The target was a phosphoesterase from Bacteroidota, and the binder was a nanobody.

Target sequence: MLKIGLLSDTHSYLDDQVLRLLSDRDEIWHAGDFGNIEVSDRLQELAPLRGVYGNIDDAAIRQVHPRVNRFELEGLDVMMTHIGGYPGKYHPDVRQAIMQNPPQLFITGHSHILRVMTDKNLNNLLHINPGAAGRHGFHKVRTMVRFNILEGKVQDLQVLELGKRA

Starting nanobody: QVQLVESGGGLVQPGGSLRLSCAASGILIRYSIVGWYRQAPGKQRELVARSASADELDYADSVKGRFTISRDNDKSTVYLQMNSLKPEDTAVYYCNIQYISSGGNGAEESWGQGTQVTVSS

Modelled complex:
């Protein structure tokens, strides 16, 4: 059983509350818009970090994190990308890849909108957007997500409300 | 326990309006994907309107410009305003909420029992 901490859209803001909620995780996943490389560095100090870059991320971040991160972990096939849409409206840049070889778990960021849903037409593909953990944007409440991976399945998913954006 | 109760259906003349309500208990709808589906006799259930957020709305082509989905998160209630009703809109209308729940993979879904809308001259 692996314990995963998932966040996105920090926009250069990473406070002690988030760090504490990630301190017991086996891996940390970040769905893009780190804001600065210091966020990436700090998260890597806590646990192995898997990330993708977002639309606001600079060259330093893009050198460390790919645009699309496709991996298998504990039997779970995962695809993460910052701008990817959601079931029923996949972004053109990833739609063909998803339709031809659907992952079990599809993670995005960008919208700053917390979402968990399935695509029943794609073998119950699970889609997660953890919302925004940072303070920049139109979201009213900062969020992140934690879950476990056991025998190729997402289990015990938790939404963590981090407080008001402002 | 999650329960969805639809109301506001009935008989209306062509060109009329109805407002459907879906009261949700047992969940907070703030993070939910909310929607309305309908099923006419002899047809499959089809999407009418869906809201993932205030800015992410989907409508069936047949109802665009006439129907509006909305929600009140504080009252845990979803609405469908139906204007310029046509005989083709006659169906049982179902509320659907996709919500986040502890346990499993976090994705859950609930349906209401339905409310009849009949558009007849």
């Amino acid at each position: 059983m692996l314990k995963i901490g998932l966040l996105s859209d920090t926009h250069s803001y990473l406070d002690d509350q988030v760090l504490r909620l990630l301190s017991d995780r086996d891996e940390i996943w970040h769905a893009g818009d780190f804001g600065n490389i210091e966020v990436s560095d700090r998260l890597q100090e806590l646990a192995p970090l898997r990330g993708v870059y977002g639309n606001i991320d600079d060259a330093a971040i893009r050198q460390v994190h790919p645009r699309v991160n496709r991996f298998e972990l504990e039997g779970l096939d995962v695809m993460m990308t910052h701008i990817g849409g959601y079931p029923g409206k996949y972004h053109p840049d990833v739609r063909q890849a998803i339709m031809q070889n659907p992952p079990q778990l599809f993670i995005t960021g960008h919208s700053h909108i917390l979402r968990v849903m399935t695509d029943k037409n794609l073998n119950n593909l699970l889609h997660i957007n953890p919302g925004a953990a940072g303070r920049h944007g139109f979201h009213k409440v900062r969020t992140m997500v934690r879950f476990n991976i056991l025998e190729g399945k997402v289990q015990d998913l938790q939404v963590l409300e981090l407080g008001k954006r402002a | 326990q999650v329960q969805l109760v639809e109301s506001g259906g009935g008989l209306v003349q062509p060109g009329g309006s109805l407002r459907l309500s879906c009261a949700a208990s047992g969940i907070l709808i703030r993070y939910s994907i909310v929607g309305w589906y309908r099923q006419a006799p002899g047809k499959q259930r089809e999407l009418v309107a869906r809201s993932a957020s205030a800015d992410e709305l989907d409508y069936a082509d047949s109802v665009k410009g006439r129907f509006t989905i909305s929600r009140d998160n504080d009252k845990s209630t979803v609405y469908l305003q139906m204007n310029s009703l046509k005989p083709e809109d006659t169906a049982v209308y179902y509320c659907n909420i996709q919500y986040i729940s502890s346990g499993g993979n976090g994705a859950e879904e609930s349906w209401g029992q339905g409310t009849q809308v009949t558009v007849s001259s």

The site combined hydrophobic target residues on strands and loops (L114, V116, M117, L157, V159) with Y86 and the charged K89, R115 and E161. Numbering is sequential along each chain, not an antibody scheme. All structures and binding effects here were inferred by computation, not observed.

## Mutant 1

The nanobody received I to V at position 33 and L to F at position 57. I33 had rested against target R115 and M117, while L57 grazed target K89. The pair came out ahead in the prediction and became the working design.

V33 kept the M117 contact, F57 brushed target Y86 and K89, and binder Q98 gained a hydrogen bond to the target's T118 backbone. Neither mutation could be credited alone.

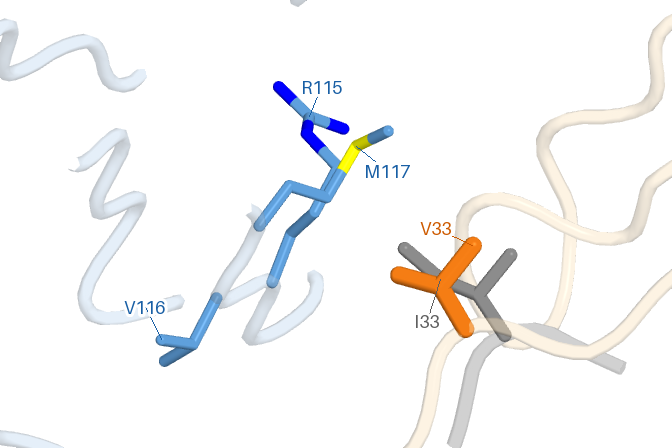
I to V at position 33 (old side chain gray, new orange), with target R115, V116 and M117 in blue. In every panel, a dashed line is a polar contact in that particular model; the text follows the consensus of the predictions, so the two can differ.

## Mutant 2

Y to I at position 31 accompanied F to D at position 57. Y31 had packed against target L114, V159 and E161, hydrogen-bonding to the last; F57 had skimmed Y86 and K89. The combination was predicted to be severely deleterious.

No reliable pose emerged, so blaming either lost ring would be conjecture.

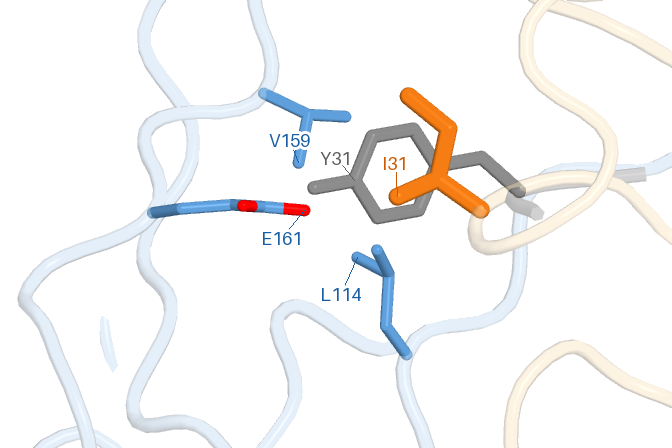
Y to I at position 31, with target L114, V159 and E161.

## Mutant 3

Next came I to V at position 100 and A to Q at position 107. I100 had contacted target V116 and L157, and A107 target M117. This mutant underperformed in silico.

V100 added target V159 and Q107 hydrogen-bonded to target T118, but binder G103 and G104 lost backbone hydrogen bonds to target D156 and L157. That pairing may have mattered more than the gains.

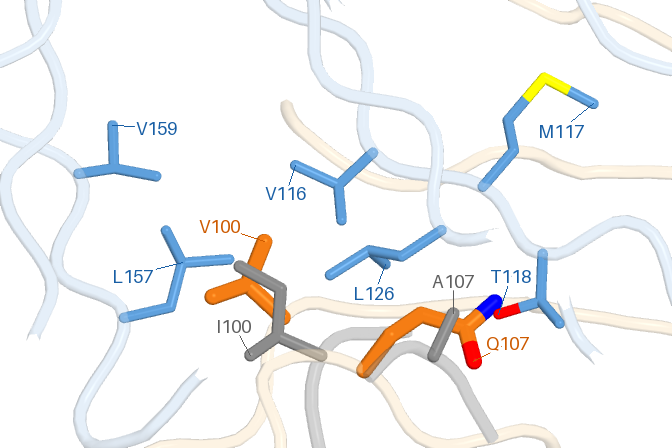
A to Q at position 107 and I to V at position 100, with target V116, T118, L157 and V159.

## Mutant 4

The mutations were A to S at position 52 and G to F at position 104. A52 had touched target Y86, and G104 had paired with the backbone of target L157. The prediction put this mutant far behind.

It could not be placed on the target with confidence, leaving the cause unresolved.

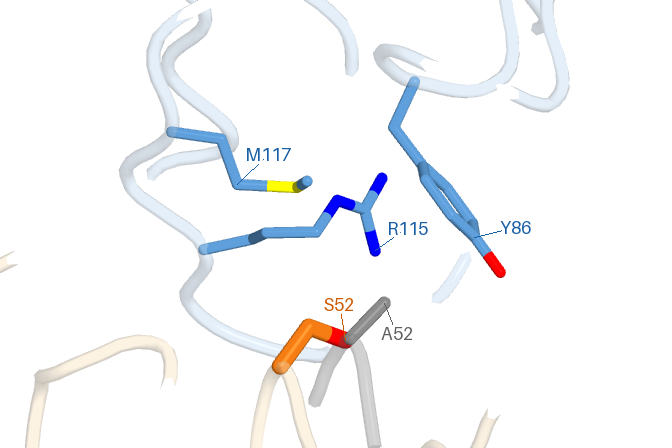
A to S at position 52, with target Y86, R115 and M117.

## Mutant 5

A to K at position 52 replaced the methyl group lying against target Y86. It was predicted to be very harmful.

Again there was no trustworthy pose. A long, positive side chain probably fitted poorly near target R115.

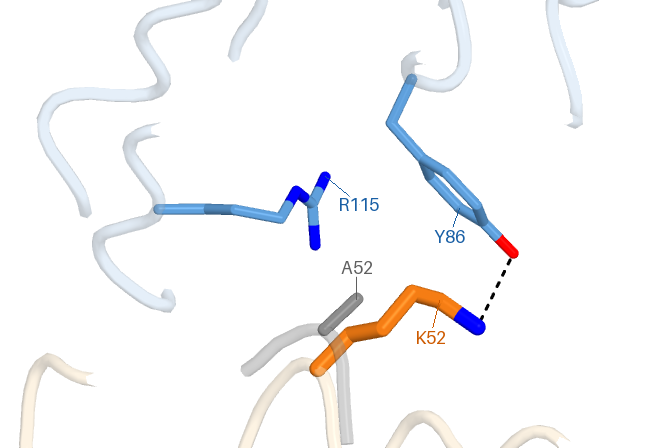
A to K at position 52, with target Y86 and R115.

## Mutant 6

R to E at position 30 came with E to N at position 109. The old residues had lightly touched target E161 and K120, respectively. Together the mutations were predicted to destabilize the complex greatly.

E30 put negative charge beside target E161, and N109 had no stable partner. Repulsion and lost attraction could both have contributed.

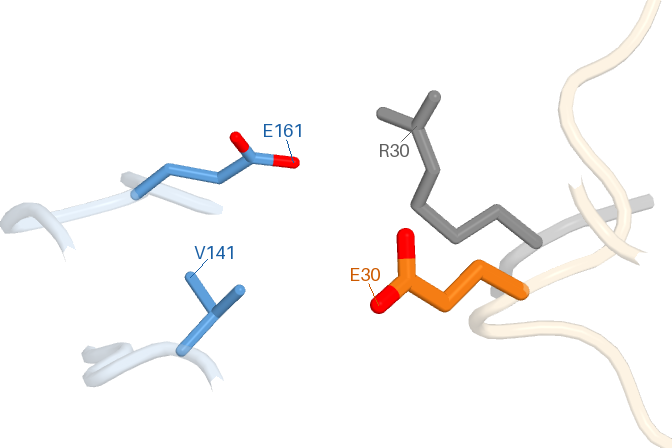
R to E at position 30, with target V141 and E161.

## Mutant 7

This mutant combined I to M at position 100 with G to Y at position 106. I100 had leaned on target V116 and L157, while G106 just reached target L126. It underperformed badly in silico.

M100 traded V116 for target V159, and Y106 still scarcely met L126. Either altered packing or lost glycine flexibility might explain the result.

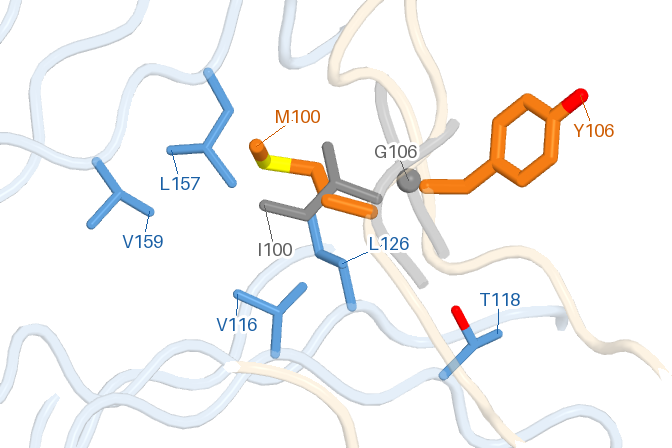
I to M at position 100 and G to Y at position 106, with target V116, L126, L157 and V159.

## Mutant 8

R to Y at position 30 was paired with D to N at position 55. R30 had marginal contact with target E161, as had D55 with target I113. The pair was predicted to be beneficial and was carried forward.

Y30 grazed target I113 and K140, while N55 held no lasting contact. Any benefit may have been indirect, since binder V33 and Q98 gained packing against target R115 and M117, respectively.

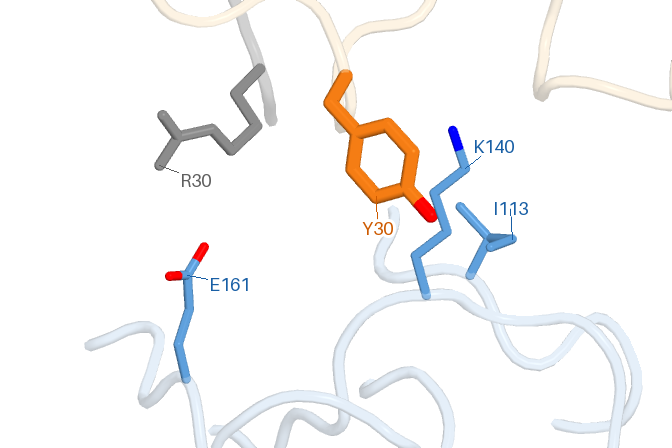
R to Y at position 30, with target I113, K140 and E161.

## Mutant 9

N to G at position 55 removed a side chain with no consistent target partner. The mutant outperformed the working design in silico and replaced it.

G55 only brushed target I113, but the pose shifted, bringing binder Y31 onto target V159 and binder R50 onto target M117, though also near the like-charged R115. Glycine's backbone freedom may have let the loop settle differently.

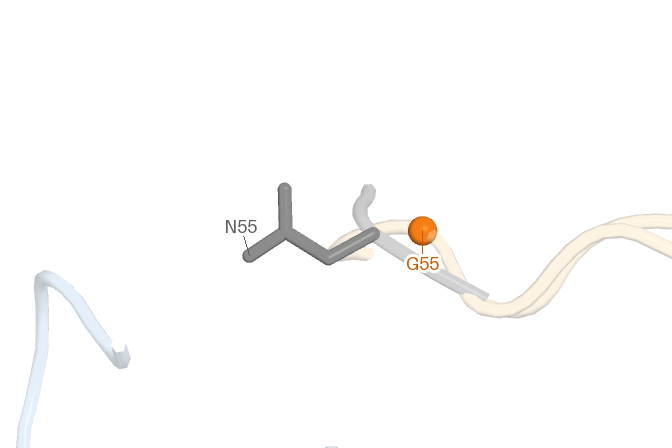
N to G at position 55, with the old binder overlaid on the new pose and no target residue near enough to draw.

## Mutant 10

G to D at position 104 added charge where glycine had skimmed target V154. The mutation was predicted to be neutral and was not kept.

D104 formed a salt bridge with target K153, but binder G106 lost its backbone hydrogen bond to V154. Gain and loss perhaps cancelled.

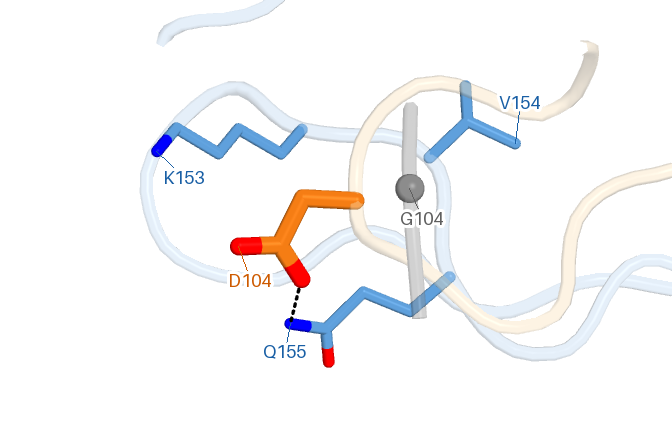
G to D at position 104, with target K153, V154 and Q155.

## Mutant 11

Q to I at position 98 changed a residue that packed against target M117 and hydrogen-bonded to the backbone and side chain of T118. It came out behind in the prediction.

I98 preserved the packing but could not supply those hydrogen bonds, which was the likely cost.

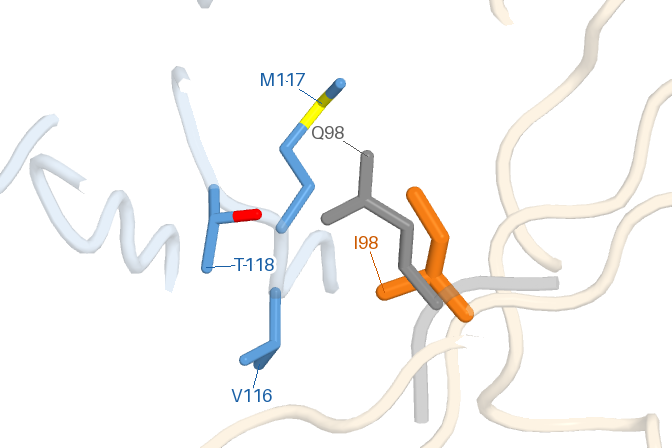
Q to I at position 98, with target V116, M117 and T118.

## Mutant 12

A to T at position 52 joined G to I at position 106. A52 now lay against target R115, and G106 paired with the backbone of target V154. The combination was predicted to be highly deleterious.

T52 added target Y86, while I106 packed against target L126 and V154 without the backbone bond. Extra packing apparently did not compensate, although either mutation could have been responsible.

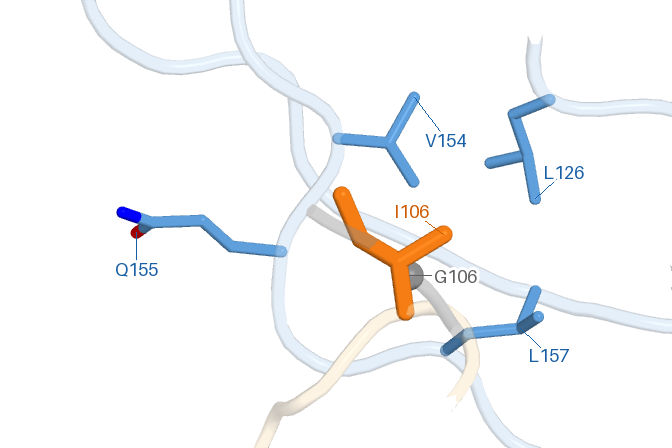
G to I at position 106, with target L126, V154, Q155 and L157.

## Mutant 13

G to F at position 106 altered only the backbone partner of target V154. It was predicted to destabilize the complex sharply.

F106 reached target L126, but the hydrogen bond disappeared. As with tyrosine and isoleucine, bulk may have disturbed a loop shape that glycine allowed.

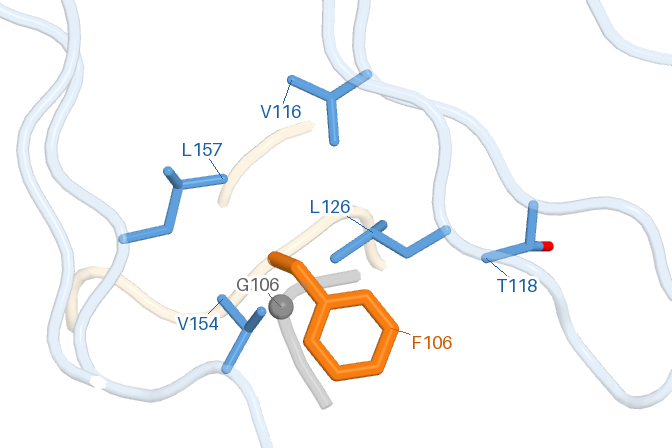
G to F at position 106, with target V116, L126, V154 and L157.

## Mutant 14

I to W at position 100 enlarged the side chain resting on target V116 and L157. This mutant fell far behind in the prediction.

W100 contacted target L114, V116 and V159 but left L157. The pose moved and binder Y31 lost V159, suggesting that the large ring displaced it.

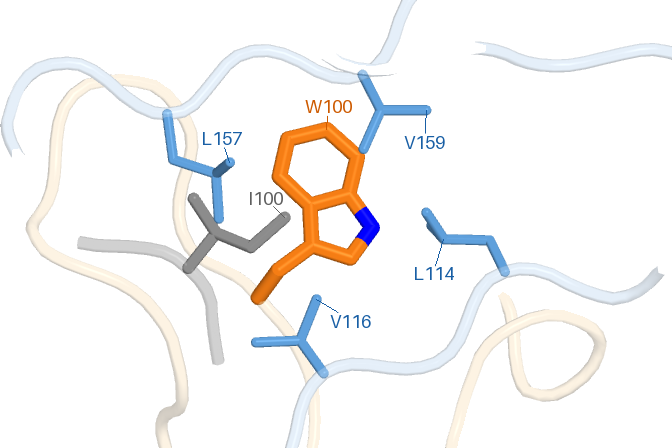
I to W at position 100, with target L114, V116, L157 and V159.

## Mutant 15

Y to Q at position 31 replaced the ring spanning target L114, V159 and E161. The mutation was predicted to be strongly harmful.

In a shifted pose, Q31 retained only L114 and made no hydrogen bond to E161. Tyrosine's broad ring and polar tip probably suited this mixed surface.

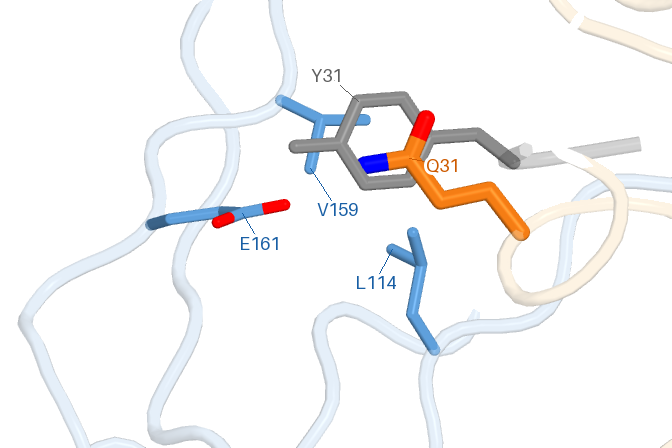
Y to Q at position 31, with target L114, V159 and E161.

## The resulting design

Mutant 9 was best overall, far ahead of the start in the prediction and with a confidently modelled interface. It carried Y30, V33, G55 and F57.

Final nanobody: QVQLVESGGGLVQPGGSLRLSCAASGILIYYSVVGWYRQAPGKQRELVARSASAGEFDYADSVKGRFTISRDNDKSTVYLQMNSLKPEDTAVYYCNIQYISSGGNGAEESWGQGTQVTVSS

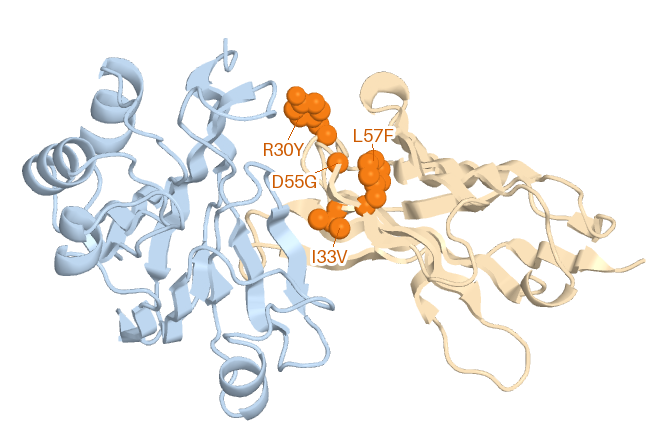
The final complex, with the target pale blue, the binder pale orange and side chains differing from the start as orange spheres.

## What the target wanted

The predictions favored tyrosine at binder position 31 against target L114, V159 and E161, isoleucine at 100 against V116 and L157, and glutamine at 98 for hydrogen bonding to T118. They also favored small residues: alanine at 52, glycine at 55, and glycine at 106 for backbone pairing with target V154. Binder E56 and D58 formed salt bridges with target R115 and K89 but were never varied, and Y30, V33 and F57 were supported only as parts of paired mutations.

The predictions argued against bulk at 106, lysine at 52, tryptophan at 100 and, less certainly, negative charge near target E161. Added side-chain contacts generally did not repay the loss of existing hydrogen bonds.